Designing an antibody against diamine N-acetyltransferase from Cytophagales

Target sequence: MEQIEIRKARIDDVPAIYDLVKELALFEKAPNEVSSSFDDFIQNGFQENPIFASNLIFFEGKLAGFALWYFRFSTWKGKRLYLEDLYIKEEFRSLGLGKMLLDETVLEAKRTQCTGMMWQVLDWNEPAIQFYSKYGVKFDAGWLNVHLDL
Starting antibody Fv, heavy chain (HC) and light chain (LC), each numbered sequentially along its chain: VH: QVQLVQSGAEVKKPGASVKVSCKASGYTFTDYGINWVRQAPGQGLEWMGWIMYNVGLTNYAQKVQGRVTMTADTSTSTAYMDLRSLRSDDTAVYYCARFAFDEDSDLAIGLDVWGQGTTVTVSS VL: DIVMTQTPLSLSVTPGQPASISCKSSQSLFNDVFDNLLYWYLQKPGQPPQLLIYEVSNRFSGVPDRFSGSGSGTDFTLKISRVEAEDVGIYYCMQMLGPQRTFGQGTKVEIK
All structures and binding outcomes here are computed, by scoring modelled interfaces, and none is measured.

1. Problem: Gain, loss or no change in predicted affinity from LC D32->L together with LC P99->W?
Solution: Loss, and a large one is predicted; the working design stays as it is. D32, in CDR-L1, touches target L24, lies near the like-charged E28, and bonds through its backbone to I88 and R93. P99, in CDR-L3, rests against target W124. With both substitutions the model no longer settles on a trustworthy interface, so there are no new contacts to compare. Tryptophan is much bulkier than proline and may not fit, but this pair alone cannot say which change does the damage.

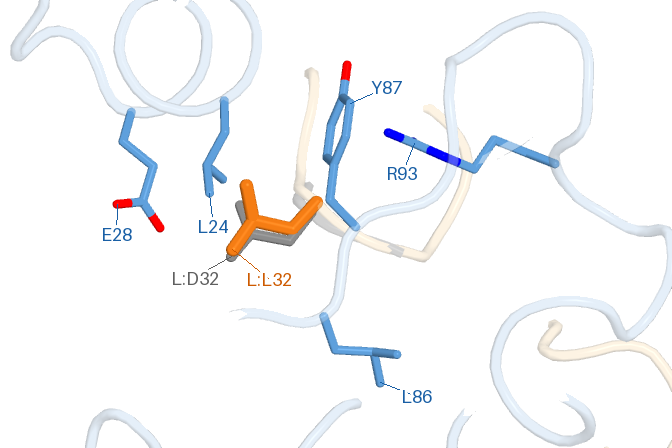
Close-up of LC D32->L, with the old side chain in gray, the new one in orange and target residues L24, E28, L86, Y87 and R93 in blue. Here and below, any dashes link polar atoms that lie close in one sampled model; the text follows the consensus of the predictions, so the two can differ.

2. Problem: Assess whether the LC L97->Q variant is likely to gain or lose affinity for the target.
Solution: Likely neither; predicted affinity roughly holds, and the substitution is not carried forward. L97, in CDR-L3, only grazes target W124, and Q97 does the same. Elsewhere LC D32 loses its contact with L24 and its backbone hydrogen bond to R93, with no clear cost in the prediction. A side chain with so little contact probably has little to give or lose.

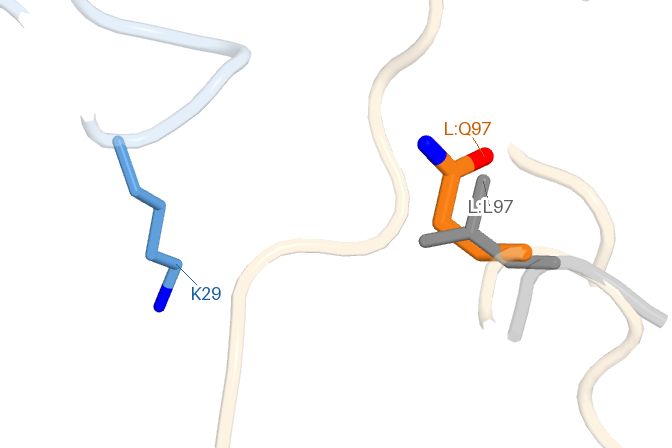
Close-up of LC L97->Q with target residue K29.

3. Problem: Is LC N31->Q harmful or helpful to the predicted complex with the target?
Solution: Neither; it is predicted to be roughly neutral, and the working design is kept. N31, in CDR-L1, holds target R93 through a backbone hydrogen bond. Q31 keeps that bond and adds a hydrogen bond to N125, while HC F99 gains a backbone hydrogen bond to Q130. The added polar contacts bring no predicted gain, perhaps because these groups can bond to water just as well when unbound.

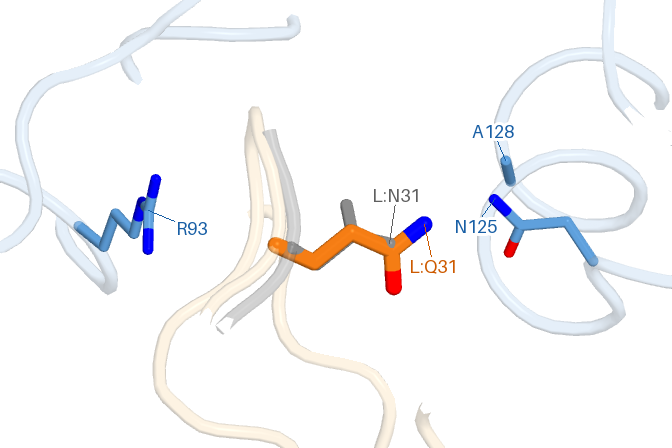
Close-up of LC N31->Q with target residues R93, N125 and A128.

4. Problem: Claim: the HC A108->V variant and the working design are predicted to bind the target about equally. True or false?
Solution: False; the variant is predicted to bind better, and it becomes the working design. A108, in CDR-H3, sits against target P127, and V108 stays there. Valine is larger and still nonpolar, so it probably covers more of the proline. Elsewhere LC E55 gains a hydrogen bond to S94, while LC L37 loses its contact with P127.

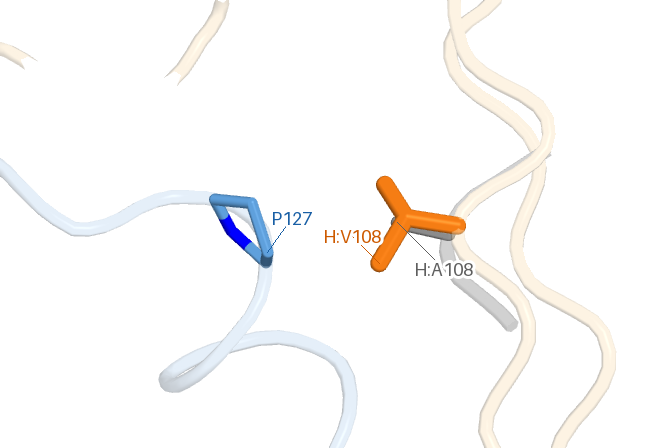
Close-up of HC A108->V with target residue P127.

5. Problem: Does the LC R101->H variant weaken or strengthen the predicted association of the binder with the target?
Solution: It strengthens it, by prediction, and H101 joins V108 in the working design. R101, in CDR-L3, forms a salt bridge with target E126; H101 replaces it with a hydrogen bond to the same residue. Histidine is smaller but still polar, which fits its keeping hold of the glutamate. The contacts at this position do not show why it should beat a salt bridge. Elsewhere HC D31 gains a backbone hydrogen bond to K134, HC L57 reaches I129, and LC L37 regains P127.

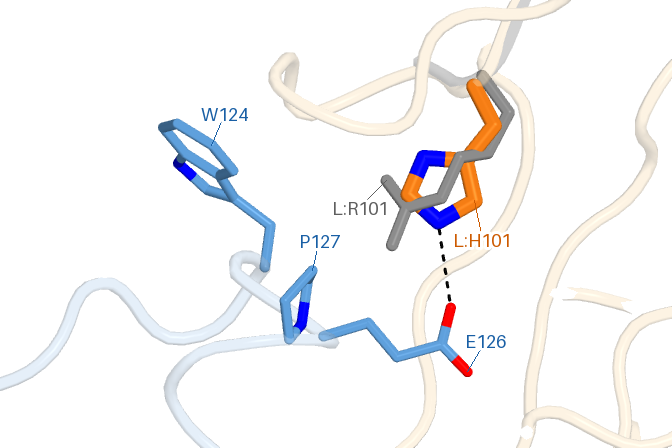
Close-up of LC R101->H with target residues W124, E126 and P127.

6. Problem: Gain, loss or no change in predicted affinity from LC M96->I?
Solution: No change to speak of is predicted, and M96 stays. In CDR-L3, M96 makes only marginal contact with target E126 and P127, whereas I96 settles against P127. Both side chains are nonpolar and similar in size, which may be why the closer contact counts for little on its own.

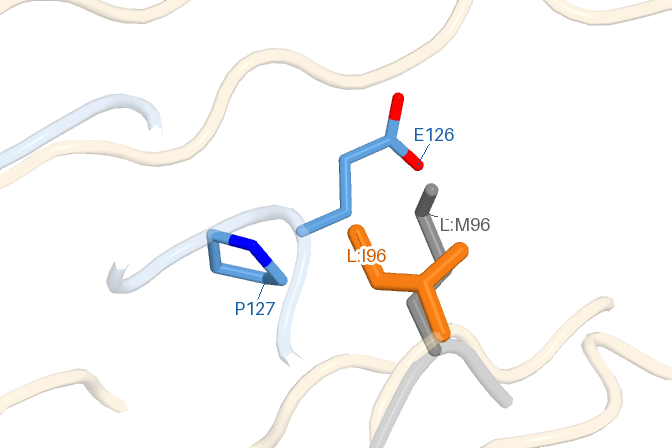
Close-up of LC M96->I with target residues E126 and P127.

7. Problem: Assess whether the LC D32->L variant, now without any change at P99, is likely to gain or lose affinity for the target.
Solution: Likely to lose affinity, by prediction; D32 stays. L32 keeps the contacts with target L24 and E28 and the backbone hydrogen bonds to I88 and R93. It even adds Y87 and removes a negative charge from beside E28. The listed contacts therefore do not explain the loss. The result does show that this substitution is unfavorable by itself in the current design.

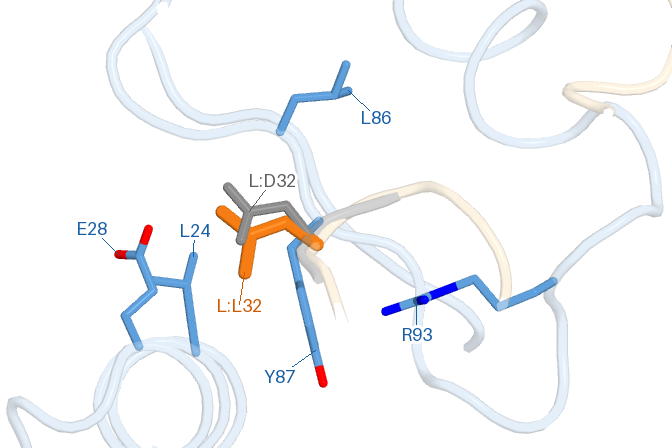
Close-up of LC D32->L with target residues L24, E28, L86, Y87 and R93.

8. Problem: Is the pair HC V108->L and LC D35->F harmful or helpful to the predicted complex with the target?
Solution: Harmful, with a large predicted loss; neither substitution is kept. In CDR-H3, L108 still touches target P127, as V108 does. In CDR-L1, D35 packs against R93, while F35 spreads over P127, A128 and F131 and bonds to R93 through its backbone. Around them, HC L57 moves from I129 to D123, HC F101 trades F131 for K134, and HC D102 replaces D31 in a backbone hydrogen bond to K134. Losing a negative charge beside the positive R93 may hurt, but the two changes are not separated.

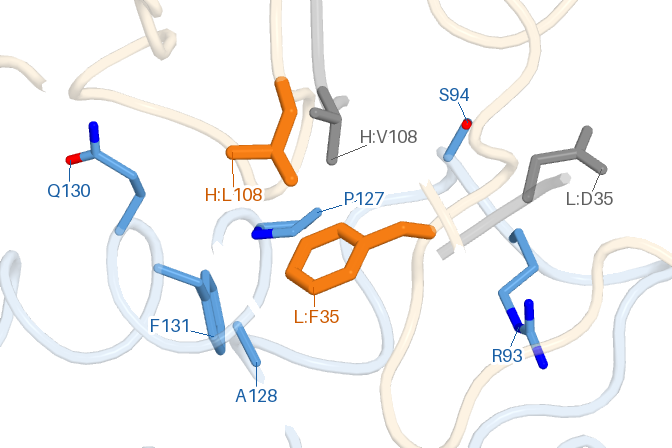
Close-up of LC D35->F and HC V108->L with target residues R93, S94, P127, A128, Q130 and F131.

9. Problem: Claim: the variant with LC N31->S and LC V33->I and the working design are predicted to bind the target about equally. True or false?
Solution: True, about equally by prediction, so the working design is unchanged. Both positions are in CDR-L1. S31 keeps the backbone hydrogen bond to target R93, a bond that does not use the side chain. V33 touches only L86, while I33 also reaches Y87, I88 and F131. That wider nonpolar contact brings no visible benefit in this pair.

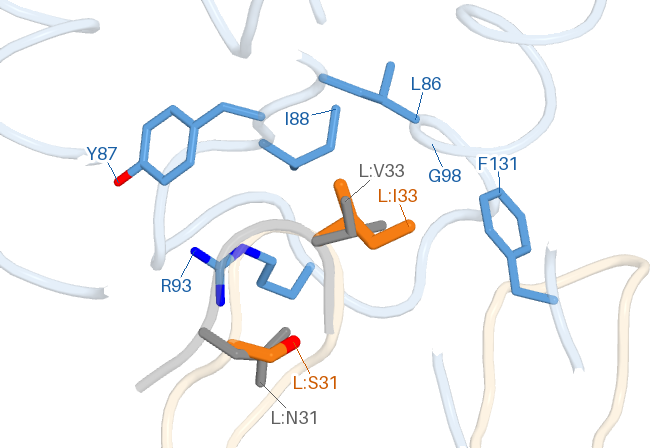
Close-up of LC V33->I and LC N31->S with target residues L86, Y87, I88, R93, G98 and F131.

10. Problem: Does the variant with HC W50->N and HC F101->Y weaken or strengthen the predicted association of the binder with the target?
Solution: It weakens it, by prediction, and both original residues stay. W50, in CDR-H2, lies against target W124 and E126; N50 keeps only a hydrogen bond to E126. In CDR-H3, Y101 holds Q130 and F131 and adds K134. HC N54 gains a hydrogen bond to S133, but HC S105 loses its backbone pairing with G96 and HC D31 its backbone bond to K134. The lost aromatic surface facing W124 is a likely cause, though the pair leaves this unproven.

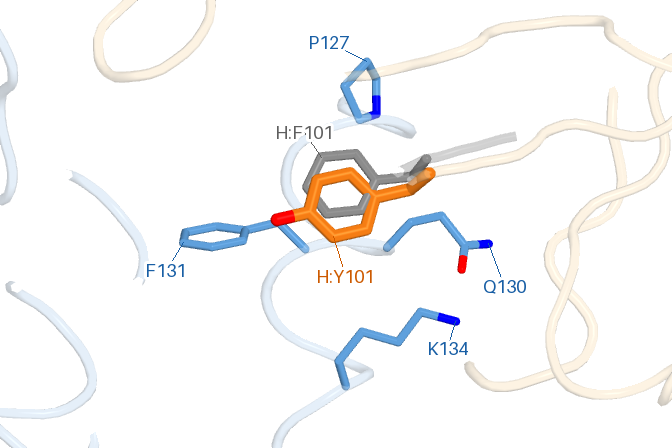
Close-up of HC F101->Y with target residues P127, Q130, F131 and K134.

11. Problem: Gain, loss or no change in predicted affinity from HC D31->Y together with HC M52->L?
Solution: Loss is predicted, and the working design stands. Y31, in CDR-H1, keeps the backbone hydrogen bonds of D31 to target Q130 and K134. In CDR-H2, M52 covers E126, I129 and Q130, but L52 touches only I129. The shorter leucine probably reaches less of the surface, although a cost from Y31 cannot be excluded.

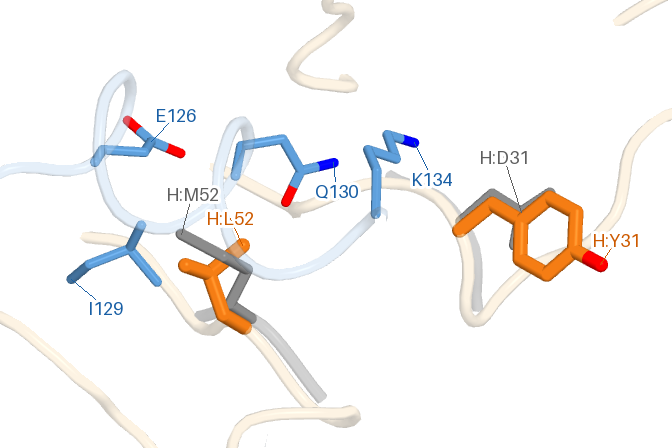
Close-up of HC M52->L and HC D31->Y with target residues E126, I129, Q130 and K134.

12. Problem: Assess whether the LC N36->S variant is likely to gain or lose affinity for the target.
Solution: Likely neither; predicted affinity about holds, and N36 remains. This CDR-L1 residue only brushes target E90, and the smaller S36 has no lasting contact at all. HC D31 loses its backbone bond to K134 and LC D32 its contact with L24, again without a clear predicted cost. The position appears to be peripheral.

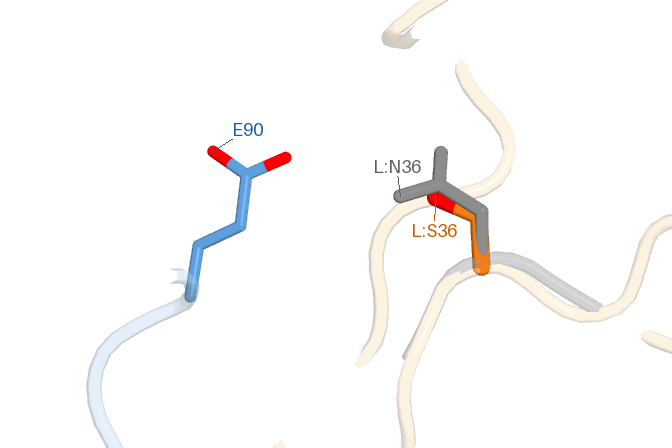
Close-up of LC N36->S with target residue E90.

13. Problem: Is the pair HC F101->L and LC M96->I harmful or helpful to the predicted complex with the target?
Solution: Helpful, by prediction, and both substitutions enter the working design. In CDR-H3, F101 packs on target Q130 and F131, while L101 packs on P127 and F131, trading a polar neighbor for a nonpolar one. In CDR-L3, I96 also rests on P127. HC G33 and F99 gain backbone hydrogen bonds to Q130, and HC E103 reaches F131; HC D31 loses its backbone bond to Q130, HC N59 its contact with W124, and LC L37 its contact with P127. M96->I alone was neutral in this same background, so the gain probably comes from L101 or from the two acting together.

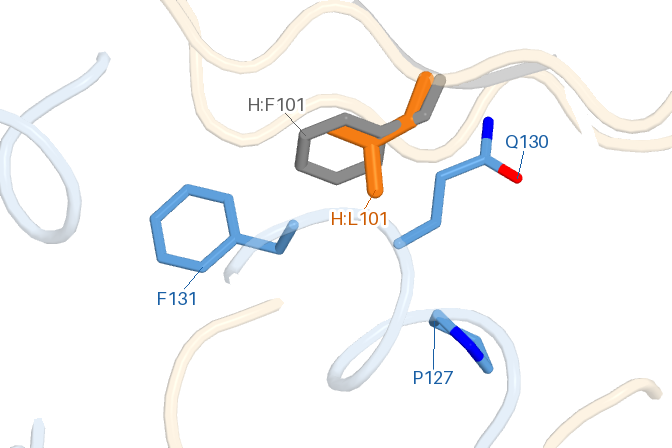
Close-up of HC F101->L with target residues P127, Q130 and F131.

14. Problem: Claim: the LC N31->L variant and the working design are predicted to bind the target about equally. True or false?
Solution: False; the variant is predicted to bind worse, and N31 stays. L31 loses the backbone hydrogen bond to target R93 and packs on N125 instead. A nonpolar side chain suits a polar asparagine poorly, which may add to the cost. New contacts from LC V33 to I88 and G98, and from LC F34 to A128, do not make up for it. The polar Q31 and S31 both kept the R93 bond in their neutral variants.

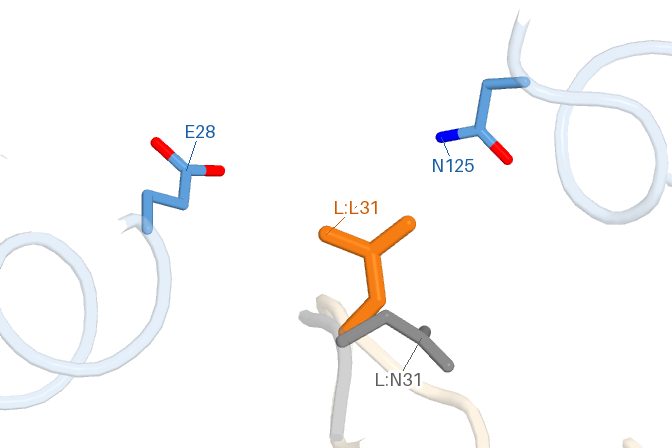
Close-up of LC N31->L with target residues E28 and N125.

15. Problem: Does the variant with HC V55->N and HC D106->L weaken or strengthen the predicted association of the binder with the target?
Solution: It weakens it, by prediction, and neither substitution is kept. In CDR-H2, V55 touches target I129 and F139, and N55 keeps only F139. In CDR-H3, the side chain of D106 hydrogen-bonds to the backbone of L97, G98 and K99. L106 cannot form such bonds and packs on G98, K99 and F131. Nearby, HC D104 loses its salt bridge with K99, and HC E103 its contacts with K99 and F131. The lost polar bonds are a plausible cause, but V55->N may share the blame.

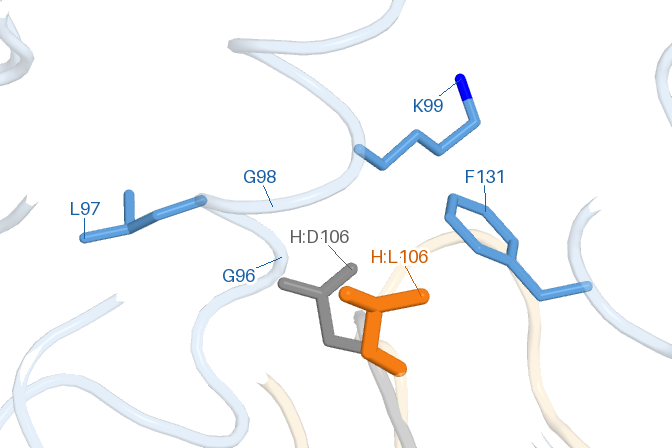
Close-up of HC D106->L with target residues G96, L97, G98, K99 and F131.

16. Problem: Gain, loss or no change in predicted affinity from HC F99->Y together with LC S28->D?
Solution: Loss is predicted, so the working design holds. Y99, in CDR-H3, still packs on target E126, P127 and Q130 but loses the backbone hydrogen bond to Q130. In CDR-L1, D28 comes no closer to K29 than S28 does, despite its opposite charge. HC G33 also loses its backbone bond to Q130, while D31 gains one. The added hydroxyl may sit poorly in a mostly nonpolar contact, but the pair does not isolate it.

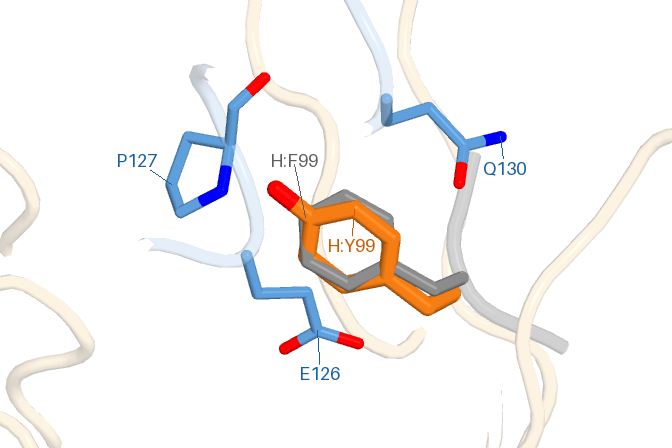
Close-up of HC F99->Y with target residues E126, P127 and Q130.

17. Problem: Assess whether the HC D106->T variant is likely to gain or lose affinity for the target.
Solution: Likely to lose affinity, by prediction; D106 is retained. T106 packs on target G96, G98, K99 and F131, yet the side-chain hydrogen bonds to the backbone of L97, G98 and K99 are gone. Threonine is polar but uncharged, and it seems unable to replace the aspartate here. With no other substitution present, the loss belongs to this position.

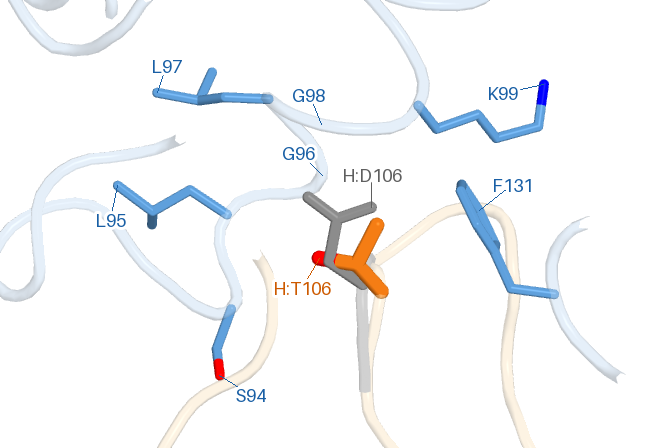
Close-up of HC D106->T with target residues S94, L95, G96, L97, G98, K99 and F131.

The best design overall is the variant from paragraph 13, carrying HC F101->L, HC A108->V, LC M96->I and LC R101->H. It is predicted to bind far better than the starting antibody.
Final design, HC and LC: VH: QVQLVQSGAEVKKPGASVKVSCKASGYTFTDYGINWVRQAPGQGLEWMGWIMYNVGLTNYAQKVQGRVTMTADTSTSTAYMDLRSLRSDDTAVYYCARFALDEDSDLVIGLDVWGQGTTVTVSS VL: DIVMTQTPLSLSVTPGQPASISCKSSQSLFNDVFDNLLYWYLQKPGQPPQLLIYEVSNRFSGVPDRFSGSGSGTDFTLKISRVEAEDVGIYYCMQILGPQHTFGQGTKVEIK

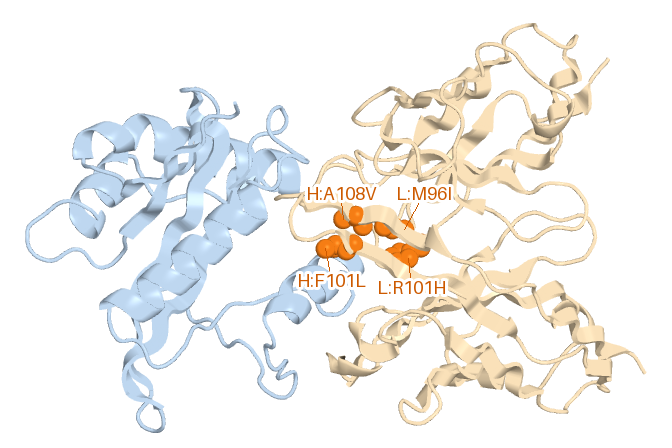
The whole final complex, with the target in pale blue, the binder in pale orange and the side chains that differ from the start as orange spheres.

What does this target want from a binder? The predictions favor compact nonpolar side chains around target P127 and F131: valine at HC 108, leucine at HC 101 and, at least alongside it, isoleucine at LC 96. Beside them, E126 favors a polar partner at LC 101, with histidine preferred to arginine.

The clearest demand is for aspartate at HC 106, whose side chain bonds to the backbone of L97, G98 and K99. Threonine alone fails there, and leucine fails in a pair. Aspartate is also favored at LC 32, though the contacts do not say why. At LC 31 a polar residue that keeps the backbone bond to R93 is tolerated, and leucine is best avoided.

Other advice is less certain because the changes came in pairs. It seems wise to keep W50, M52, V55 and F99 on HC, and P99 and D35 on LC. LC positions 97 and 36 matter little in the substitutions tried, so effort is better spent elsewhere. Extra contacts alone are a poor guide: several variants gain them and are still predicted to bind no better, or worse.